Q: What are the target and the starting design, and how do they sit together?

A: The target is alanine-tRNA ligase from Eubacteriales, possibly a single domain: MDLDGLAFYTATLTDVAPDALRSMGDELKNKGDNVVAVVAGVNGEKANIVAVCGKEAIARGVKAGDVVREIAKLAGGGGGGRPDSAMAGCKNVDKLPDAMAQAAALVRDMIQ

The starting design is a 63-residue minibinder: SRKIRFDAENEEAARRIVRRLKESGDGSEAARSLAMAYEFGLTLYDIAAARGRDVTVTLDLRQ

Predicted complex (target, then binder):
Amino acid sequence: MDLDGLAFYTATLTDVAPDALRSMGDELKNKGDNVVAVVAGVNGEKANIVAVCGKEAIARGVKAGDVVREIAKLAGGGGGGRPDSAMAGCKNVDKLPDAMAQAAALVRDMIQ
Amino acid sequence: SRKIRFDAENEEAARRIVRRLKESGDGSEAARSLAMAYEFGLTLYDIAAARGRDVTVTLDLRQ
Repeated sequence: MDLDGLAFYTATLTDVAPDALRSMGDELKNKGDNVVAVVAGVNGEKANIVAVCGKEAIARGVKAGDVVREIAKLAGGGGGGRPDSAMAGCKNVDKLPDAMAQAAALVRDMIQ
Repeated sequence: SRKIRFDAENEEAARRIVRRLKESGDGSEAARSLAMAYEFGLTLYDIAAARGRDVTVTLDLRQ
């Protein structure tokens, strides 16, 4: 998906451990400088969200820590990290689909 | 809202779609965007499947 010249991606996986989710984020960051990717991993009643941002996305004001923090707020959680890579936890898995659906709007509001 | 699902049932069909989009040389913005979305979903599926998990990847193409 194109967001003002940034390539935006979201995905949700099941039965993916947090360390595997982080590894996926690292691979996604290598897709390009204009990439913003948000990947959720659901494990039973727990979920984690990883976000990664390429250099161009960061330069335009999109930071991975802000992205995961805002999404996690919508699903009863929190977290953070670096501008290029961050992770958050979610306690309310039932809210996760709606939170992920808001990710594009949240990112768009960050773009300079 | 449009979603694409990647699992063991349809992953081969998704790979064919990517191959055809790239081989056609269609150059259209829509074809490139679709190929990139499918490649993203397949990359995640391949990583998860390599860990021996029976996984489903759901990609959301719209806000």

It has no reliably predicted position on the target. All structures and binding effects here come from computation rather than measurement. Each step makes replacements in the working design, the best binder so far.

Q: Should I expect Thr58→Glu to boost binding?

A: No, expect no change. The variant is modelled with position 58, in the binder's second strand, making a backbone hydrogen bond to target Thr12. That bond needs no particular side chain, and the replacement is not kept.

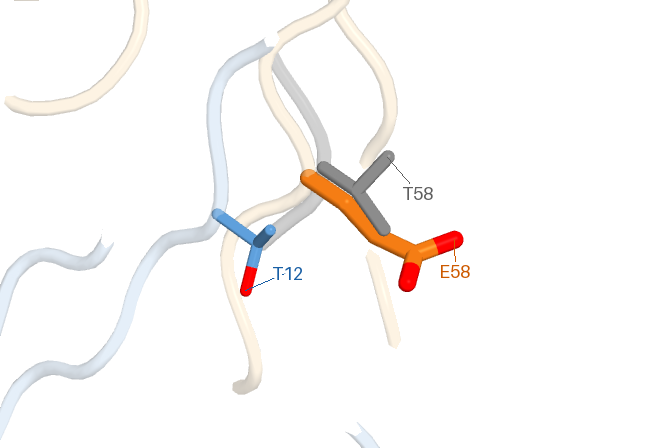
Thr58→Glu near target Thr12, with the old side chain gray, the new one orange and target residues blue. In every panel, a dashed line is a polar contact in that particular model; the description keeps to bonds found in a majority of the models.

Q: How does Arg51→Ile change binding?

A: It leaves predicted binding as is. A charged side chain in the binder's second helix becomes hydrophobic, but neither version has a dependable pose, so there are no contacts to compare. Arg51 stays.

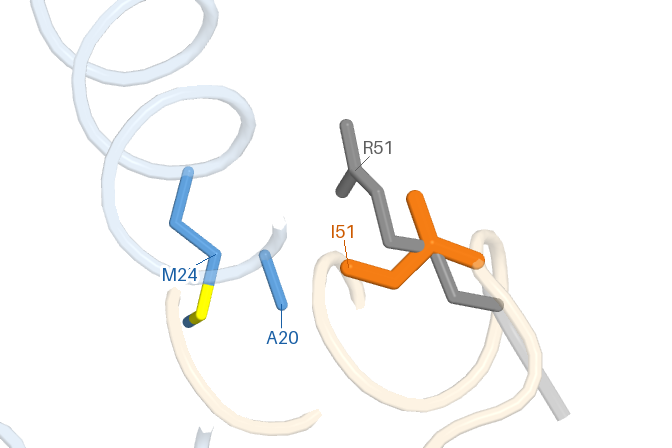
Arg51→Ile near target Ala20 and Met24, with the old binder laid onto the new pose.

Q: If a variant with Met36→Ala and Val55→Thr were built, would it beat the working design?

A: Most likely, yes, and a definite pose emerges. Ala36, in the second helix, grazes target Tyr9. Thr55, in the loop before the second strand, rests against target Leu13 and hydrogen-bonds to the backbone of Thr14. The smaller residue may make room and the new hydroxyl may anchor the loop, but their shares can't be separated. Both are kept.

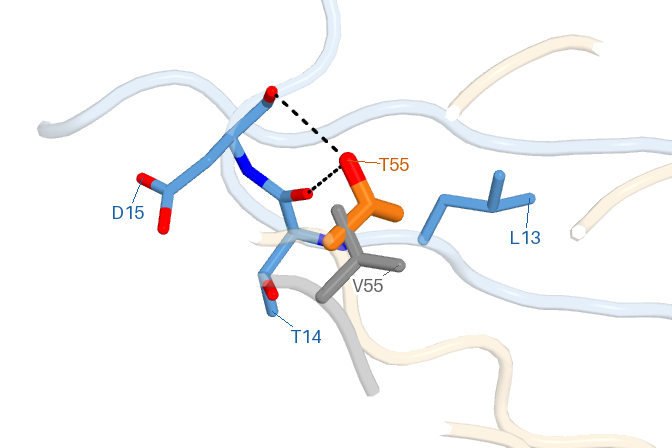
Val55→Thr beside target Leu13, Thr14 and Asp15.

Q: In this new working design, which way does Thr58→Glu shift affinity?

A: Neither way; affinity is likely unchanged. Threonine and glutamate make the same backbone hydrogen bond to target Thr12, which suggests that the main chain does the work here. Thr58 stays.

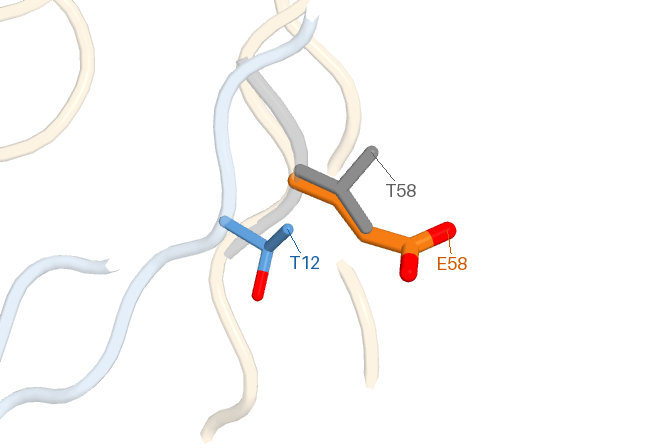
Thr58→Glu beside target Thr12.

Q: Should I expect Ala48→Asn, Asp60→Leu and Gln63→Ser to boost binding?

A: No, expect a steep decline, with the pose becoming uncertain. Ala48, in the second helix, lay just within reach of target Leu13 and Met24, a greasy spot that may not suit polar asparagine. Asp60 paired its backbone with target Thr10, and the terminal Gln63 brushed target Met1, Phe8 and Ala104. No single replacement can be blamed, and none is kept.

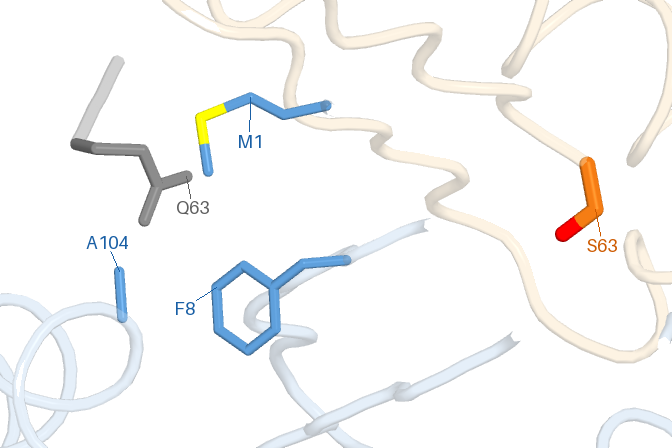
Gln63→Ser near target Met1, Phe8 and Ala104, with the variant laid onto the earlier pose.

Q: What do Phe40→Ile, Arg51→Met and Leu59→Trp do to binding?

A: They are predicted to erode it severely, leaving no clear pose. Phe40, in the second helix, covered target Tyr9, Ala11, Leu28 and Ala37, a span that isoleucine may be too small to fill. Arg51 lay against target Ala20 and hydrogen-bonded to Ser23, a bond methionine is poorly equipped to make. Tryptophan adds considerable bulk where Leu59 only skimmed target Thr10 and Ala11. All are dropped.

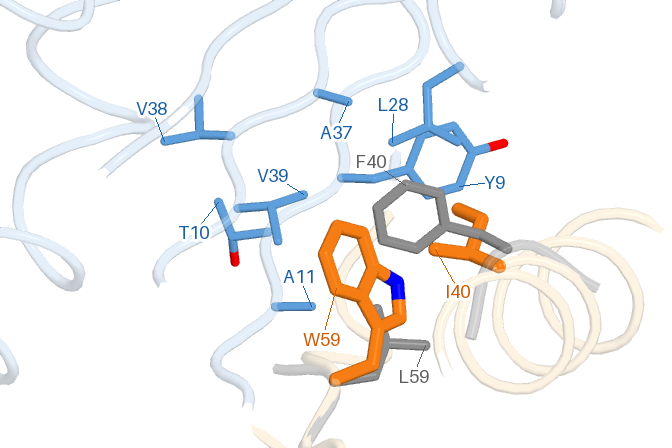
Phe40→Ile and Leu59→Trp near target Tyr9, Ala11, Leu28 and Ala37, with the variant laid onto the earlier pose.

Q: Would a variant with Leu44→Phe and Asp54→Phe beat the working design?

A: Probably not; it would fall far short, with no settled placement. Leu44, in the second helix, nestled among target Leu13, Met24, Leu28 and Val39, where a rigid ring may not fit. Asp54, in the loop, had only a glancing contact with target Asp15, though its replacement could also matter. Neither is kept.

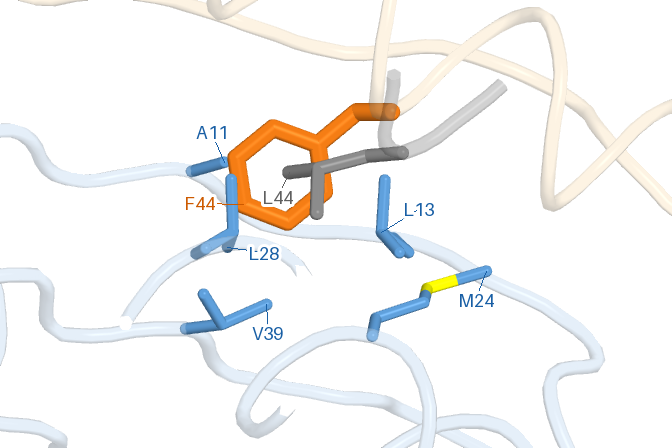
Leu44→Phe among target Leu13, Met24, Leu28 and Val39.

Q: Predict the direction of affinity with Phe40→Leu, Leu44→Phe and Gln63→Glu.

A: Downward; affinity likely drops sharply, and the pose is again in doubt. Gln63 was peripheral, whereas Phe40 and Leu44 packed side by side around target Leu28. Swapping those two preserves their combined hydrophobicity, so the loss may reflect shape. The working design stands.

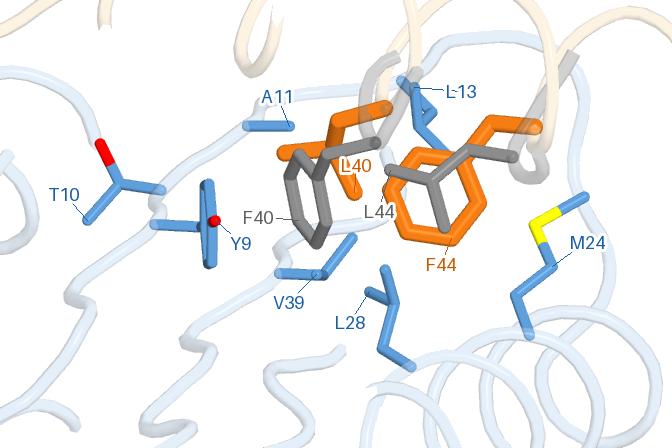
Leu44→Phe and Phe40→Leu near target Tyr9, Met24, Leu28 and Val39.

Q: Should I expect Leu44→Met, Arg51→Trp and Thr58→Ile to boost binding?

A: No, expect a large decline and no trustworthy pose. Methionine is hydrophobic but lacks the branched shape with which Leu44 met target Leu13, Met24, Leu28 and Val39. Tryptophan may be unable to reproduce Arg51's hydrogen bond to target Ser23. Isoleucine could in principle keep the backbone bond to target Thr12, so the helix replacements are likelier suspects. None is kept.

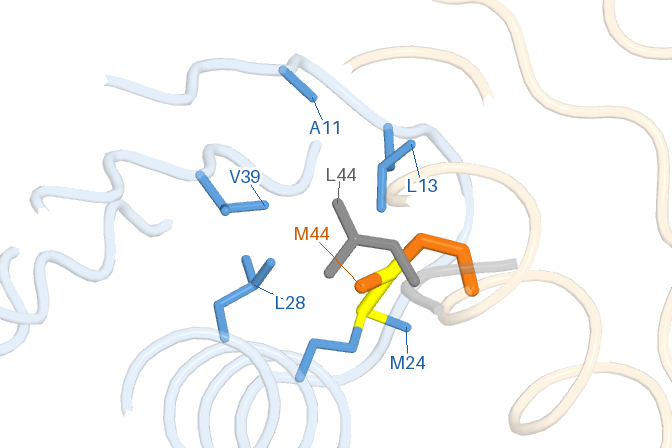
Leu44→Met among target Leu13, Met24, Leu28 and Val39.

Q: How does Arg62→His change binding?

A: It is predicted to boost binding greatly. Arg62, in the binder's tail, made no lasting contact. Histidine packs against target Met1, Phe8 and Thr10 and hydrogen-bonds to Thr10. A compact ring with polar nitrogens seems to suit this partly hydrophobic patch, securing the end of the paired strand. This lone replacement earns the credit and is kept.

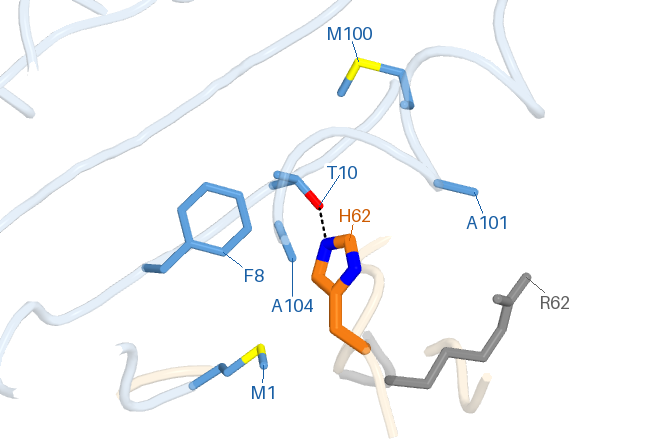
Arg62→His beside target Met1, Phe8 and Thr10.

Q: Would an Ile47→Arg variant beat the working design?

A: Probably not; it would fall short. Ile47, in the second helix, packed against target Met24 and Glu27. Arginine keeps the Met24 contact and forms a salt bridge with Glu27, but binder Arg51 loses its own bridge to target Asp19. Trading one bridge for another apparently fails to repay the lost packing. Ile47 stays.

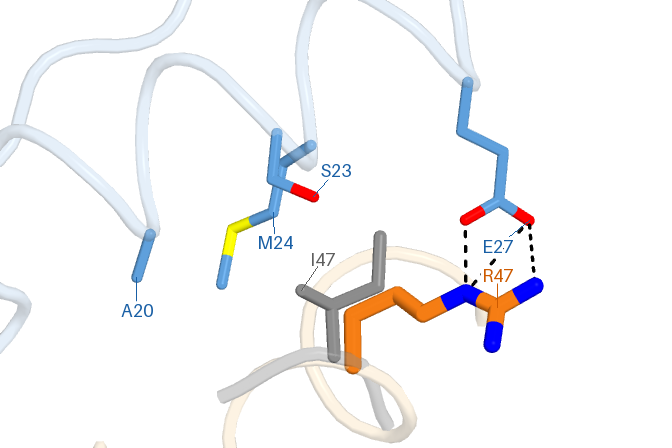
Ile47→Arg beside target Met24 and Glu27.

Q: Which way does Thr55→Val shift affinity?

A: Downward; affinity likely drops. Valine lacks the hydroxyl that bonded to the backbone of target Thr14, and only brushes Thr14, Asp15 and Val16. Binder Thr56 also loses its backbone bond to Thr14, and Phe40 its contact with target Ala11. In this design the hydroxyl appears to steady the strand pairing, so Thr55 stays.

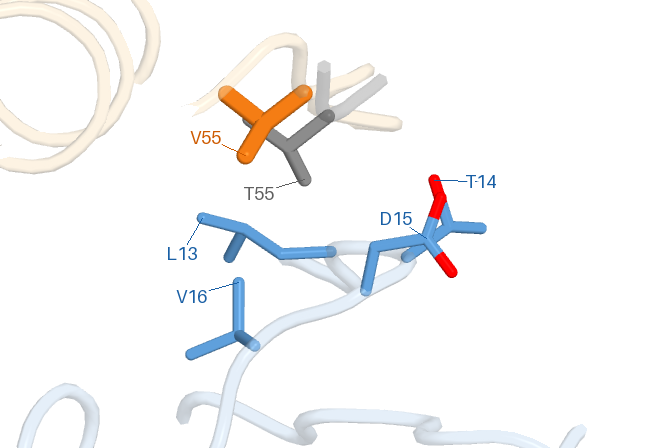
Thr55→Val beside target Thr14, Asp15 and Val16.

Q: Should I expect Tyr45→Leu, Ile47→Met and Thr58→Glu to boost binding?

A: Yes, a boost is likely. Met47 keeps the contacts with target Met24 and Glu27 and also reaches Leu28. Binder Arg51 gains packing on target Ser23 and Met24 and switches its salt bridge from Asp19 to Glu27, although Phe40 loses touch with target Ala11. Position 45, in the same helix, makes no steady contact either way, and Glu58 keeps the backbone bond to target Thr12. Methionine's longer reach is a plausible but unisolated cause. All three are carried forward.

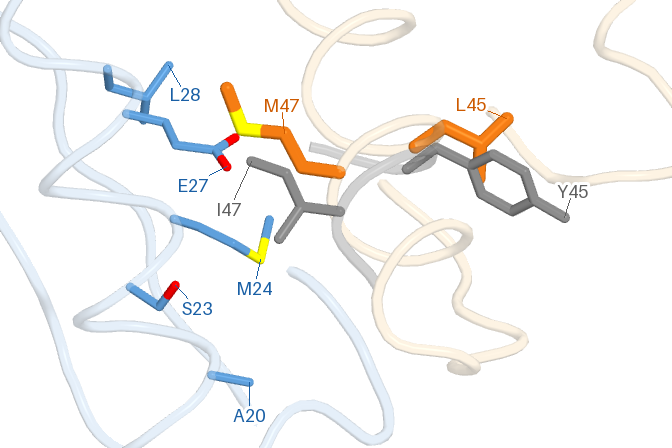
Ile47→Met and Tyr45→Leu, with target Met24, Glu27 and Leu28.

Q: What do Ala36→Val, Arg51→Val and Leu61→Gln do to binding?

A: They are predicted to erode it. Arg51 packed along target Ala20, Ser23 and Met24, with a hydrogen bond to Ser23 and the bridge to Glu27; short, uncharged valine merely grazes Ala20. Position 36 still just touches target Tyr9, while position 61, in the tail, goes from brushing target Met1 to packing on Tyr9.

The binder's helix gains contacts with target Glu27, Lys31 and Val35 but loses others with Leu28, Ala37 and Val39. Losing the arginine is the likeliest cost, and none of the three is kept.

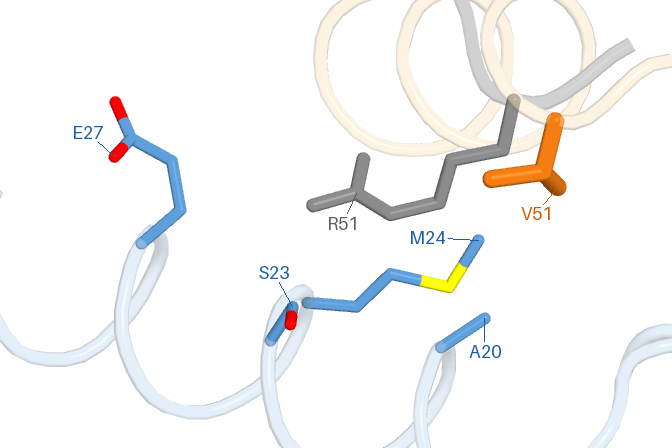
Arg51→Val near target Ala20, Ser23, Met24 and Glu27.

Q: Would a variant with Leu44→Gln, Arg51→Glu and His62→Tyr beat the working design?

A: Probably not; it would fall far short and lack a reliable pose. Glutamine puts a polar group where Leu44 met target Met24, Leu28 and Val39. Glutamate could repel target Glu27, formerly Arg51's partner. Tyrosine may be too large where His62 fitted against target Met1, Phe8, Thr10, Ala101 and Ala104. Any of these might be responsible, and all are dropped.

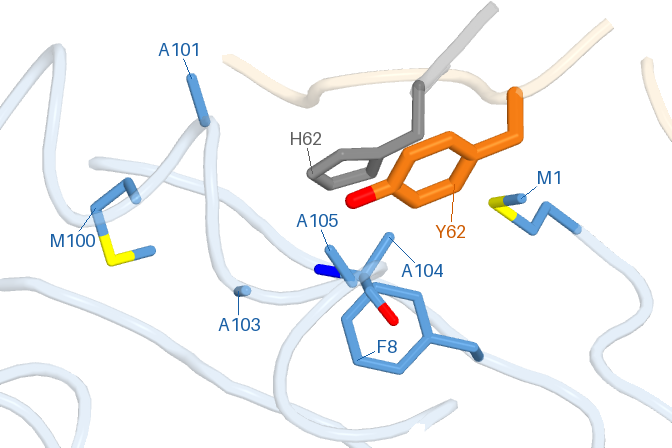
His62→Tyr near target Met1, Phe8, Ala101 and Ala104, with the variant laid onto the earlier pose.

Q: Predict the direction of affinity with Ala37→His, Thr55→Val and Leu59→Val.

A: Upward; affinity likely rises. Binder Ala37, in the second helix, scarcely reached target Tyr9, whereas histidine packs against Tyr9 and Met1 and hydrogen-bonds to Met1's backbone. Val55 gives up the bond to target Thr14 but packs on Leu13. Val59, like leucine, just skims target Thr10 and Ala11.

Binder Ala48 now packs on target Met24, and Asp60 adds packing and a hydrogen bond with target Thr10, while His62 lets go of target Ala101 and Ala104. Thr55→Val alone was unfavorable earlier, so His37 may be outweighing it, or the altered surroundings may suit valine. All three are kept.

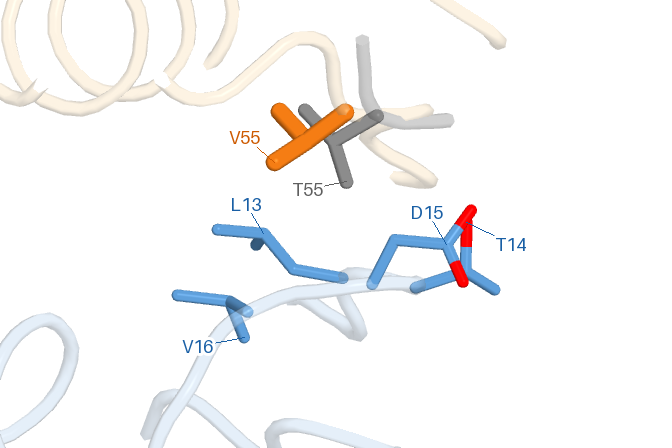
Thr55→Val beside target Leu13, Thr14, Asp15 and Val16.

Q: Should I expect Ser33→Asn and Gly41→Ala to boost binding?

A: No, expect a decline. Neither of these second-helix positions had a steady contact, and afterward only Asn33 brushes target Met1 and Asp2. Binder Phe40 regains target Ala11 and His62 regains Ala104, but Ala48 loses target Met24, Arg51 loses Ala20, and Asp60 loses the added hydrogen bond to Thr10. The binder may shift slightly, though the replaced residues' own contacts don't explain why. Neither is kept.

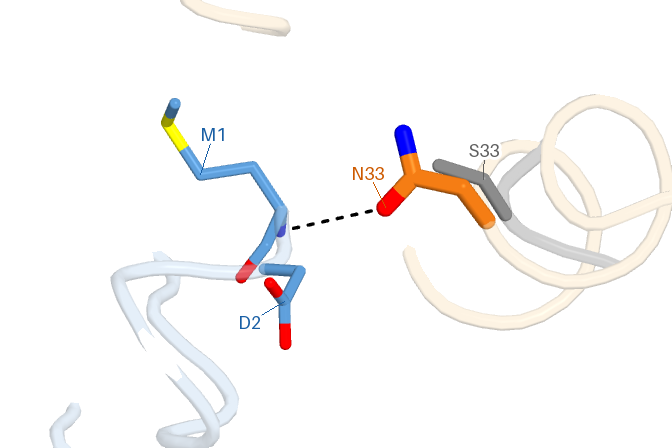
Ser33→Asn near target Met1 and Asp2.

Q: Which design comes out best overall?

A: The working design carrying Met36→Ala, Ala37→His, Tyr45→Leu, Ile47→Met, Thr58→Glu, Leu59→Val and Arg62→His, with position 55 back at valine. It has a confidently modelled interface and is predicted to bind far better than the start.

Its sequence is: SRKIRFDAENEEAARRIVRRLKESGDGSEAARSLAAHYEFGLTLLDMAAARGRDVTVEVDLHQ

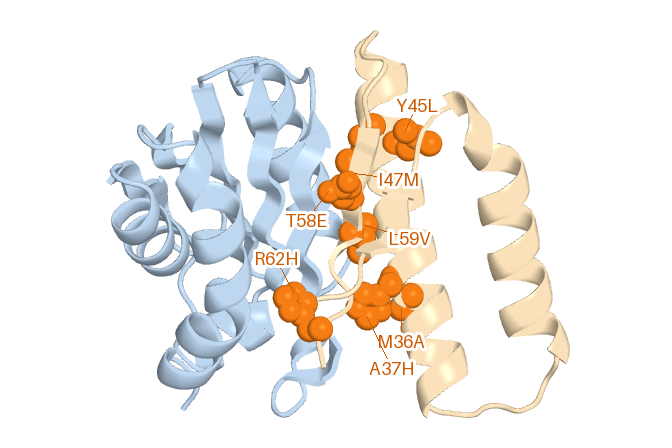
The final complex, with the target pale blue, the binder pale orange and side chains that differ from the start as orange spheres.

Q: What does this target want from a binder?

A: The predictions favor a strand paired along the target's own, with binder positions 56, 58 and 60 making backbone bonds to target Thr14, Thr12 and Thr10. Position 58 accepts threonine or glutamate, while Val55 and Val57 cover target Leu13.

Alongside, they favor a helix with closely fitted hydrophobic side chains: Phe40 on target Tyr9 and Ala37, Leu44 on Met24, Leu28 and Val39, Met47 on Met24, Glu27 and Leu28, and small Ala48 on Met24. Position 51 suits a long, positive arginine that reaches target Ser23 and Glu27. Near target Met1, they favor compact rings that both pack and hydrogen-bond: His62, the best-supported single gain, and probably His37.

They argue against arginine at 47 and against removing the hydroxyl at 55 without other changes. Once a pose was established, every variant replacing Phe40, Leu44 or Arg51 fared worse, so those are best left alone, although each of those variants carried other replacements too.